Q: What is the starting design, and how does it sit?

A: It is an antibody Fv against an attachment protein from an unclassified Caulobacter, possibly just one domain of it.

Target: MRQDERTLVVTADGVQARVFEEARRGGHLIEHTDWLEDLHSKSGHDSAVRGTHGRHGESGADKAEAAFLGKLCDRLDALMTAESFDALILIAPPRALGVLREKMAKGLHQRLALDEAHDRVDATAEALTKIIRDLRQAKA

Starting Fv: VH: QVQLQESGPGLVAPSQSLSITCTVSGFSLADTTLNWVRQPPGKGLEWLGMIRIYGRTYYNSALKSRLSISKDNSKSQVFLKMNSLHTDDTARYYCARDPAIVMKYWGQGTTLTVSS VL: DIVLTQSPASLSASVGETVTITCRASGNIKRLVAWYQQKQGKSPQLLVYYASNLNDGVPSRFSGSGSGTQYSLKINSLQPEDFGSYYCQHLTPPQYTFGGGTKLEIK

Folding the sequences together gives this model.
Amino acid sequence: MRQDERTLVVTADGVQARVFEEARRGGHLIEHTDWLEDLHSKSGHDSAVRGTHGRHGESGADKAEAAFLGKLCDRLDALMTAESFDALILIAPPRALGVLREKMAKGLHQRLALDEAHDRVDATAEALTKIIRDLRQAKA
Amino acid sequence: QVQLQESGPGLVAPSQSLSITCTVSGFSLADTTLNWVRQPPGKGLEWLGMIRIYGRTYYNSALKSRLSISKDNSKSQVFLKMNSLHTDDTARYYCARDPAIVMKYWGQGTTLTVSS
Amino acid sequence: DIVLTQSPASLSASVGETVTITCRASGNIKRLVAWYQQKQGKSPQLLVYYASNLNDGVPSRFSGSGSGTQYSLKINSLQPEDFGSYYCQHLTPPQYTFGGGTKLEIK
């Protein structure tokens, strides 16, 4: 079994995301904030758009979220290849996770090792290490 | 805010060695990949190599035997060394920051002339 | 090693025209393609990354496309400031090879 499997670990919601490197299975997570540079631009995180949630019909917040999550999928696909990751773990609230799974290219989806429908964008690398360990045990 | 500045010897004789320094500010070298690129006068861009965040290096295969890239994160410096210089190594040398699998931020470059 | 063949090597066009520059890879580079503009005497500037994403501040008249081994940069409605040199680059490890370049000149 591959102890040296490199995993890209992603936490996201509809407006922000964080990526972490797991260099070997079960190892220490290292956050790479520079890898998501420009995804958090104001065009993708307009706070006025977030404030439209109570309106009827198609909302600007839904469109901004979809645009952000689409850009995130493209970035994840690029990172998986350029940084030679073998597997992807994706942790996001149910709605955002659904959008991400819908927008993923087939090749990226095939490398999705685990997902969890939970908002953990504020979790530390240490906390995520434990969460991933528990997720893997539950699936074993 | 992100700045990269190359510095080097300017003029070097053939068969000698080159050392060029890229000094950076506005970001941490521990968090990004740094690339070296050169451009001979009137010619195109040639990628030389890179150093990743954990120190792993990759080199242009045609030049690999002559190149060495290293860094000092605490000094915010990346170093390019090239041995056995030829007149064909005359070029403008750039360093470039690669925060997301693309060389987005470039220094202004420094010129190396290899001449007797 | 993956070889990039960029074409054409030079191109003459008038302001207001639409031009397309192509980049063909000798193997699948999985959209890890960037495009750069370089004005004479200046450092290269990123236009497009991951085949089709515009860098911040790049005018919308620029667009990138492609997949697999075939990639293109399109410039709609050329402006005087668009003349210069253009390079494609793949970022598929272990090499980050540039194409040979395209010099875009005013007709």
């Amino acid at each position: 079994m591959r102890q040296d499997e490199r995993t890209l670990v992603v936490t996201a919601d509809g407006v922000q995301a964080r990526v972490f490197e797991e260099a070997r299975r079960g190892g220490h997570l290292i956050e790479h904030t520079d890898w998501l540079e420009d995804l958090h631009s104001k065009s993708g995180h307009d706070s006025a758009v977030r404030g439209t949630h109570g309106r009827h019909g198609e909302s600007g917040a839904d469109k901004a979220e979809a645009a952000f999550l689409g850009k995130l999928c493209d970035r994840l696909d690029a990172l998986m290849t350029a940084e030679s990751f073998d597997a992807l773990i994706l942790i996001a609230p149910p709605r955002a996770l659904g959008v991400l799974r819908e927008k993923m290219a087939k090749g990226l989806h095939q490398r999705l090792a685990l997902d969890e429908a939970h908002d953990r964008v504020d979790a530390t690398a240490e906390a995520l290490t434990k969460i991933i360990r528990d997720l893997r045990q539950a699936k074993a | 805010q992100v700045q990269l500045q190359e510095s080097g010897p300017g003029l070097v004789a053939p068969s000698q060695s080159l050392s060029i320094t890229c000094t950076v500010s506005g970001f941490s070298l521990a968090d990004t990949t740094l690339n070296w690129v050169r451009q001979p006068p009137g010619k195109g861009l040639e990628w030389l190599g890179m150093i990743r965040i954990y120190g792993r290096t990759y080199y242009n295969s045609a030049l690999k035997s002559r190149l060495s890239i290293s860094k000092d994160n605490s000094k915010s410096q990346v170093f390019l060394k090239m041995n056995s210089l030829h007149t064909d190594d005359t070029a403008r040398y750039y360093c470039a920051r690669d925060p997301a699998i693309v060389m987005k931020y470039w220094g202004q470059g420094t010129t190396l002339t290899v001449s007797s | 090693d993956i070889v990039l063949t960029q074409s054409p090597a030079s191109l003459s066009a008038s302001v207001g025209e639409t031009v397309t520059i192509t980049c063909r890879a000798s193997g699948n580079i999985k959209r890890l393609v960037a495009w750069y503009q370089q004005k004479q005497g200046k450092s290269p500037q990123l236009l497009v990354y991951y085949a089709s994403n515009l860098n911040d501040g790049v005018p919308s008249r620029f667009s990138g496309s492609g997949s697999g081994t075939q990639y293109s940069l399109k410039i709609n409605s050329l402006q005087p400031e668009d003349f210069g040199s253009y390079y494609c680059q793949h970022l598929t490890p272990p090499q980050y090879t540039f194409g040979g370049g395209t010099k875009l000149e005013i007709k």

Every structure and outcome here is computed, and none is measured. Numbering is sequential along each chain; H: and L: mark the heavy and light chains, and target residues have no prefix.

CDR-H3 lies across the acidic stretch from D34 to D38 and the helix from R75 to A82. The light chain meets that same helix, while CDR-H2 reaches E21, I30, H32 and E83.

Q: The first step makes H:I53→V, H:Y105→Q and L:Y50→L. H:I53 rests on H32, while H:Y105 hydrogen-bonds to E37 and L:Y50 to D77. Does predicted affinity rise or fall?

A: It falls, and no reliable pose emerges. Removing two aromatic rings may cost both packing and hydrogen bonds, but the mutations cannot be separated.

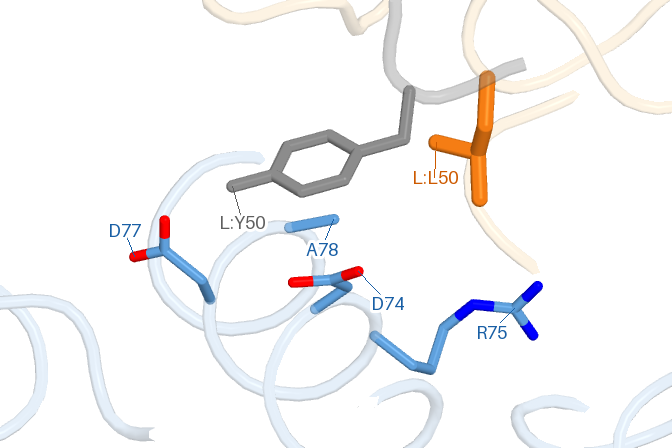
L:Y50→L near D77 and A78, with the old side chain gray, the new one orange and target residues blue. Each close-up shows one of several predicted models, with close polar atoms joined by dashes; only those that persist from model to model count as bonds in the text.

Q: Next come H:I53→V, H:A100→K and L:L32→A. Their original side chains touch, respectively, H32; W35 and R75; and A78, T81 and A82. True or false: predicted binding strengthens.

A: False; it weakens, and the placement is uncertain. Lysine may be crowded and repelled beside R75, while alanine would cover less of the helix.

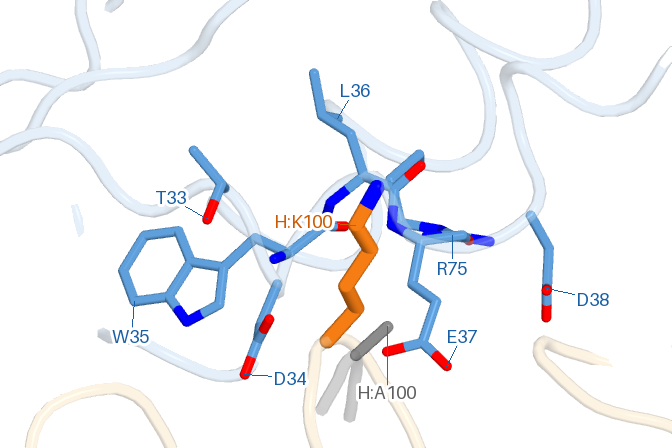
H:A100→K overlaid on the earlier pose, near W35 and R75.

Q: H:K104 forms a salt bridge with D38, H:Y105 bonds to E37, and L:P93 sits against A82. Is the variant with H:K104→E, H:Y105→Q and L:P93→L predicted to bind worse?

A: Yes, and it has no dependable pose. One plausible cause is that glutamate turns the attraction to D38 into repulsion.

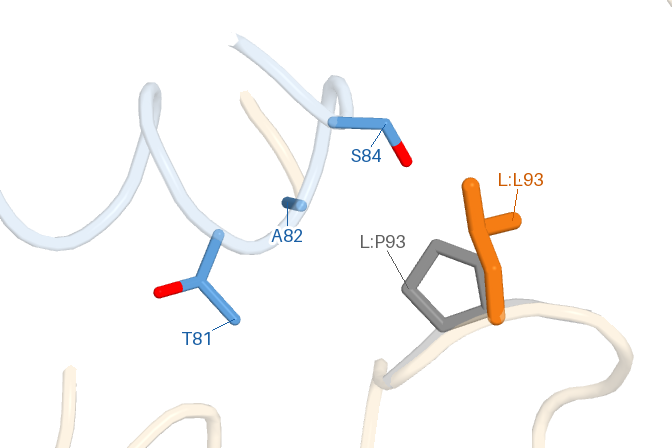
L:P93→L overlaid on the earlier pose, near T81, A82 and S84.

Q: H:Y54 bonds to E21 and leans on I30; L:L91 grazes A82. Do H:Y54→F and L:L91→E do anything to predicted binding?

A: Yes, they weaken it, leaving the pose unresolved. Phenylalanine lacks the hydroxyl for E21, and glutamate adds negative charge facing an already acidic surface.

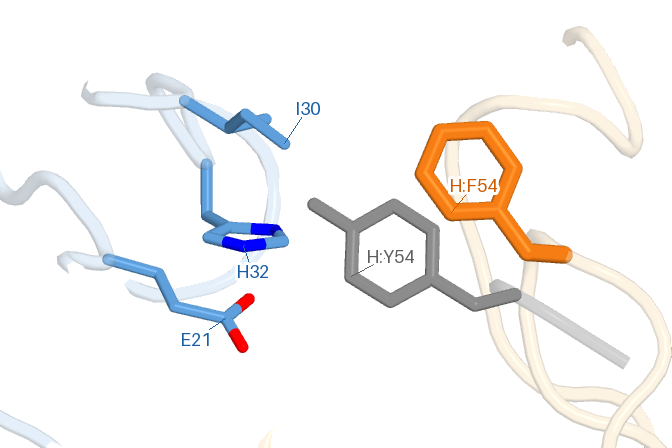
H:Y54→F overlaid on the earlier pose, near E21, I30 and H32.

Q: L:K30 lies against T81, and L:Y50 against D77 and A78. With L:K30→L and L:Y50→V, is predicted binding tighter or looser?

A: Looser, with no trustworthy pose. Shorter, nonpolar side chains may reach this partly polar helix less well.

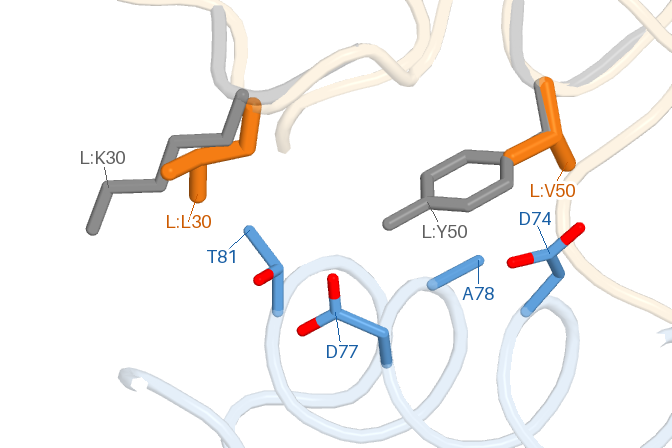
L:K30→L and L:Y50→V overlaid on the earlier pose, near D77, A78 and T81.

Q: The next step makes H:I53→N and H:Y54→D, where the old residues contact H32, and E21 and I30. Does the starting design gain or lose predicted affinity?

A: It gains, and this becomes the best design so far. H:N53 only brushes H32, H:D54 has no lasting contact, and the salt bridge from H:R97 to D34 goes. L:D56 no longer sits close to the like-charged D38, which may help, but the contacts do not really explain the gain.

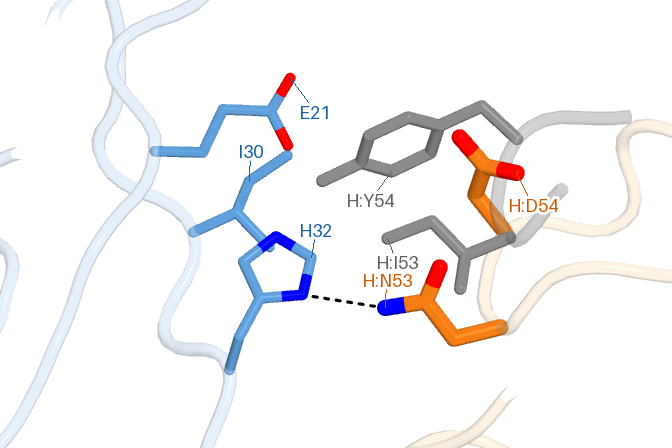
H:I53→N and H:Y54→D near E21, I30 and H32.

Q: On that design, H:R52 forms a salt bridge with E83. True or false: H:R52→H strengthens predicted binding.

A: False; it gets weaker. Histidine hydrogen-bonds to E83 but probably gives up the charge attraction without enough packing in return.

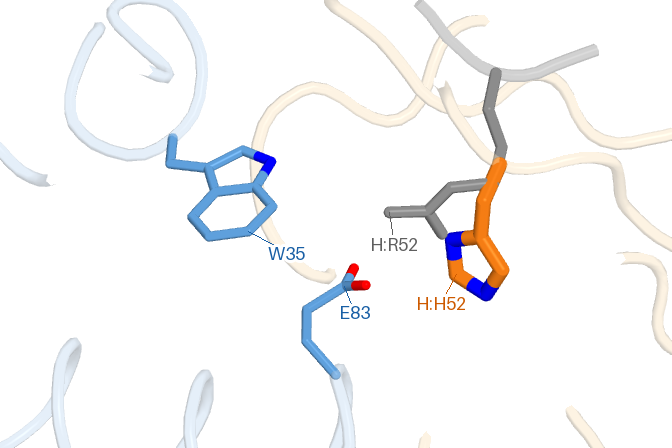
H:R52→H near W35 and E83.

Q: H:Y105 bonds to E37, and the framework residue L:Y49 just reaches R75. With H:Y105→R and L:Y49→F, is predicted binding worse than for the best design so far?

A: Yes, far worse, with no credible pose. Arginine might seem to suit E37, but either tyrosine could be helping to support the binding loops.

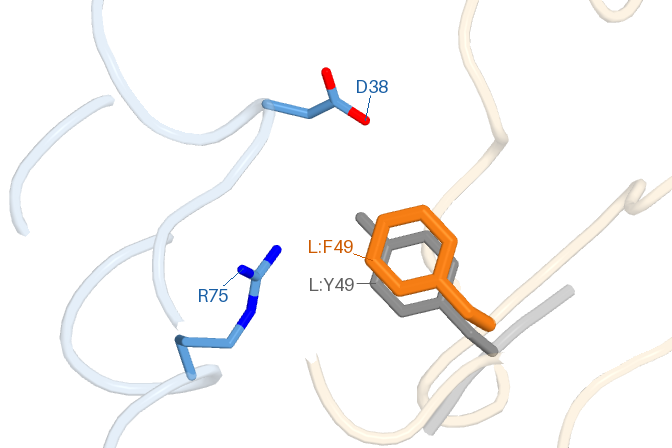
L:Y49→F near D38 and R75.

Q: H:D31 skims T33 and D34, H:D98 has no stable contact, and L:L32 covers A78, T81 and A82. Do H:D31→P, H:D98→L and L:L32→G affect predicted binding?

A: Yes, they weaken it greatly, and the placement becomes uncertain. Glycine removes the side chain covering the helix, and proline may distort CDR-H1.

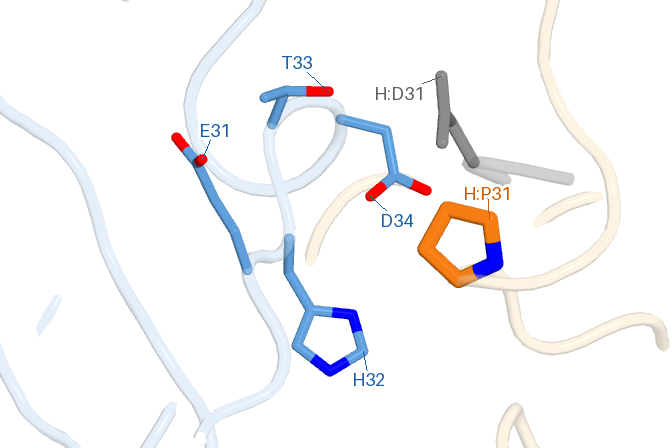
H:D31→P near T33 and D34.

Q: H:R52 pairs with E83, H:A100 meets W35 and R75, and L:Y50 now bonds to R75 and touches A78. Do H:R52→Y, H:A100→V and L:Y50→D make predicted binding tighter or looser?

A: Much looser, without a reliable pose. Valine may crowd its site, and aspartate cannot replace a ring's packing.

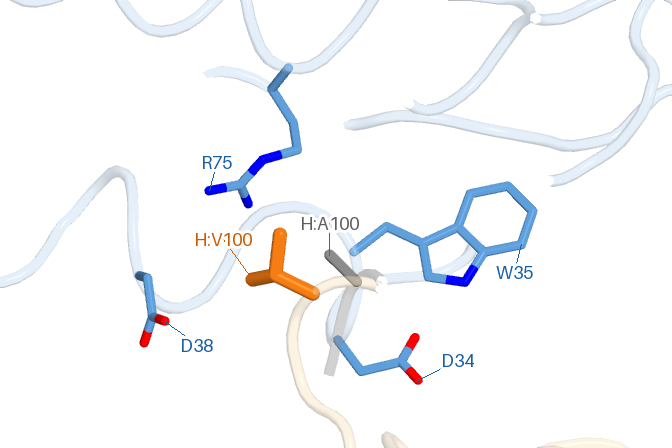
H:A100→V near D34, W35 and R75.

Q: With H:R52→Y alone, again replacing the salt bridge to E83, does predicted affinity rise or fall?

A: It rises greatly, making this the best design so far. Tyrosine hydrogen-bonds to E83 and packs against H32, a combination that probably suits this site. The pose shifts: H:T33 gains a backbone hydrogen bond to D34, H:N53 bonds to the backbone of E31, and H:D54 meets I30. Meanwhile H:A100 leaves W35 and H:Y105 loses its bond to E37. The previous step's loss therefore points to one or both of its other mutations.

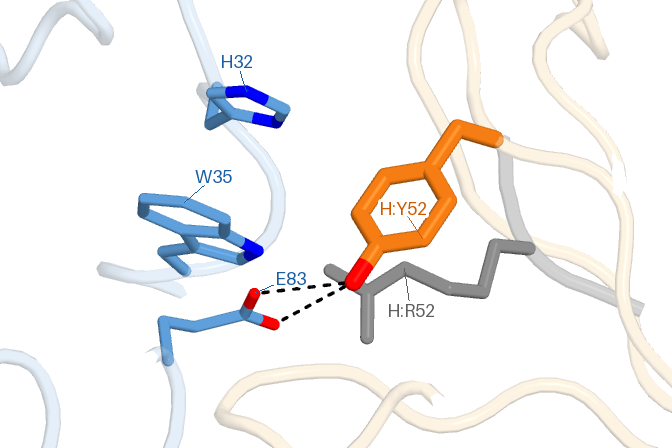
H:R52→Y near H32, W35 and E83.

Q: H:T32 now hydrogen-bonds to D34, and L:L32 still covers A78, T81 and A82. True or false: H:T32→V with L:L32→A strengthens predicted binding.

A: False; it becomes much weaker. Valine touches D34 but has no hydroxyl to offer, and alanine scarcely reaches T81 and A82. H:P99 also leaves E37, and H:A100 loses its backbone bond with D34. Both the polar fit and the helix packing seem to suffer.

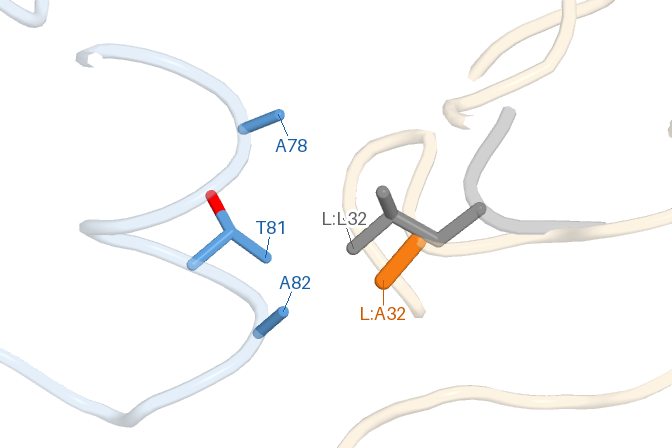
L:L32→A near A78, T81 and A82.

Q: H:T32 bonds to D34, H:N53 bonds to the E31 backbone, and L:P93 rests on E83. Is the variant with H:T32→Y, H:N53→V and L:P93→A predicted to bind worse?

A: Yes, far worse. H:Y32 bonds to E37 and L:A93 makes a backbone bond with A82, but H:V53 makes only glancing contacts, and the salt bridge from H:K104 to D38 breaks. The new bonds apparently fail to repay those lost.

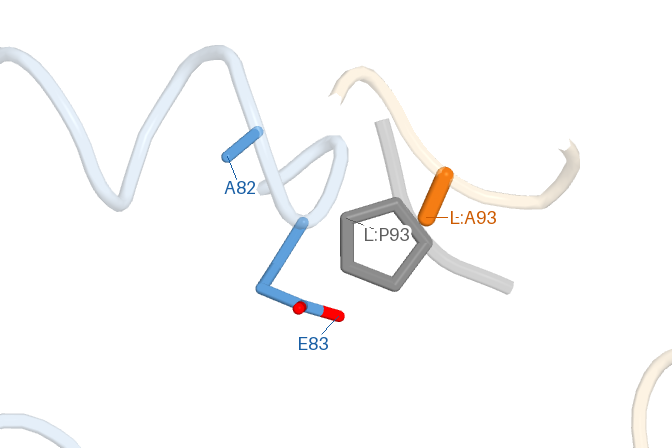
L:P93→A near A82 and E83.

Q: H:P99 lies against E37, while H:D98 and L:Y96 have no consistent target contact. Do H:D98→R, H:P99→A and L:Y96→K change predicted binding?

A: Yes, they strengthen it, and all three carry forward. H:R98 packs against W35 and forms a salt bridge with E83, H:A99 still touches E37, and L:K96 makes no lasting contact. H:T32 loses its bond to D34, and L:P93 leaves E83. Arginine replacing an acid near E83 is the likeliest explanation, though no variant isolates it.

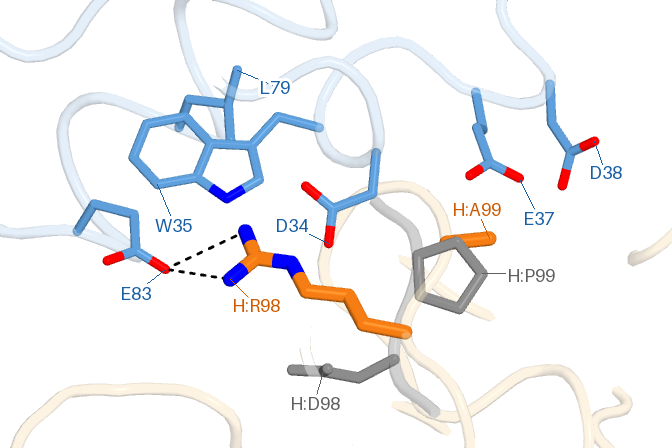
H:D98→R and H:P99→A near W35, E37 and E83.

Q: H:Y52 bonds to E83, L:Y50 touches A78, and L:P93 touches A82. With H:Y52→W, L:Y50→W and L:P93→A, is predicted binding tighter or looser?

A: Much looser. H:W52 packs against H32 and W35 but loses the bond to E83. L:W50 meets R75 and A78, while L:A93 hardly reaches A82. The larger rings may displace CDR-H3, since H:R98 comes off W35 and H:A100 off R75.

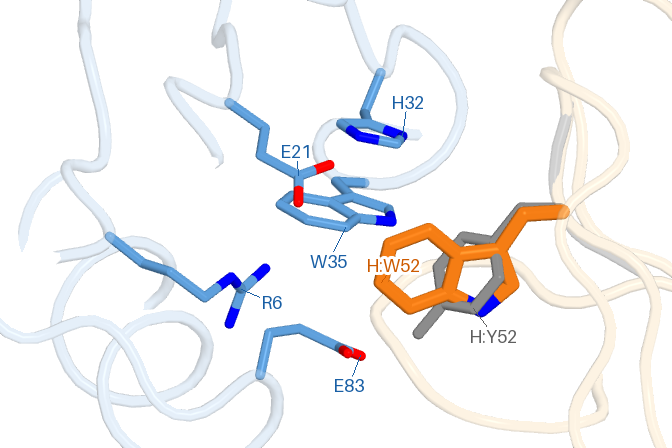
H:Y52→W near H32, W35 and E83.

Q: H:T32 touches D34, H:R98 engages W35 and E83, and L:L91 grazes A82. Do H:T32→A, H:R98→F and L:L91→K gain or lose predicted affinity?

A: They lose a great deal. H:F98 keeps W35 but not the salt bridge, H:A32 only skims D34, and H:Y52 stops packing on E83. L:K91 pairs with E83 and H:Y105 regains its bond to E37, yet these evidently do not compensate.

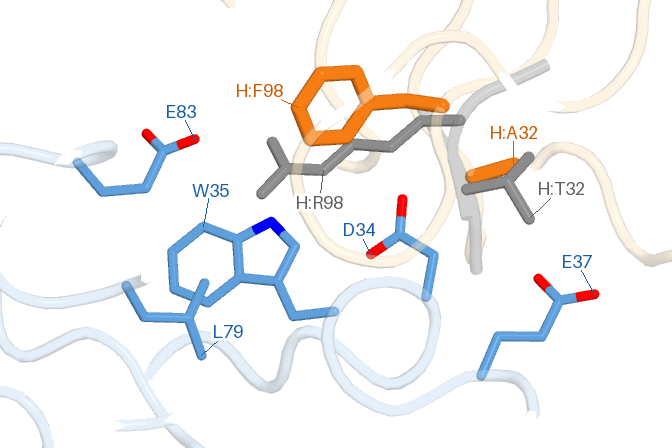
H:R98→F and H:T32→A near D34, W35 and E83.

Q: Which design is best overall?

A: The one carrying H:R52→Y, H:I53→N, H:Y54→D, H:D98→R, H:P99→A and L:Y96→K. It is predicted to bind far better than the start, with a confidently modelled interface.

Final Fv: VH: QVQLQESGPGLVAPSQSLSITCTVSGFSLADTTLNWVRQPPGKGLEWLGMIYNDGRTYYNSALKSRLSISKDNSKSQVFLKMNSLHTDDTARYYCARRAAIVMKYWGQGTTLTVSS VL: DIVLTQSPASLSASVGETVTITCRASGNIKRLVAWYQQKQGKSPQLLVYYASNLNDGVPSRFSGSGSGTQYSLKINSLQPEDFGSYYCQHLTPPQKTFGGGTKLEIK

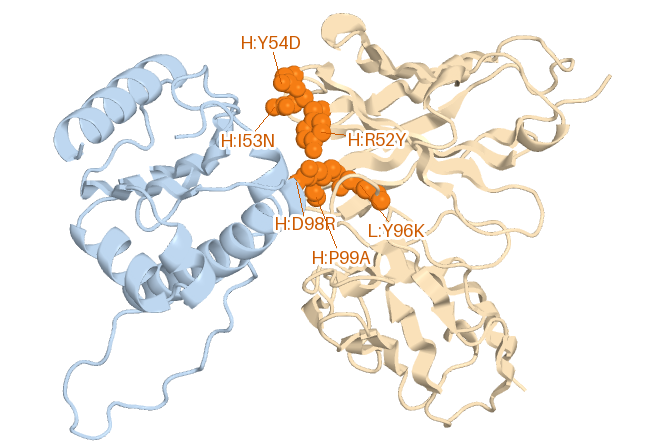
The final complex, with the target pale blue, the binder pale orange and the changed side chains as orange spheres.

Q: What does this target want from a binder?

A: The predictions favor positive charges facing its acids: H:R56 at E21, H:R97 at E37, H:K104 at D38, and H:R98 at E83, where it also packs on W35. The clearest single preference is tyrosine at H:52, offering both a ring and a hydroxyl to E83.

They also favor small polar residues along I30 to D34, namely H:T32, H:N53 and H:D54, with backbone bonds to D34 from H:T33 and H:A100. The helix from A78 to A82 suits close packing by H:I101, L:K30, L:L32, L:Y50 and L:P93.

They argue against enlarging H:A100, shrinking L:L32, reversing the charge of H:K104, or replacing H:T32, H:Y105, L:Y50 or L:P93. These warnings all come from combined mutations, so no single position is shown to be responsible.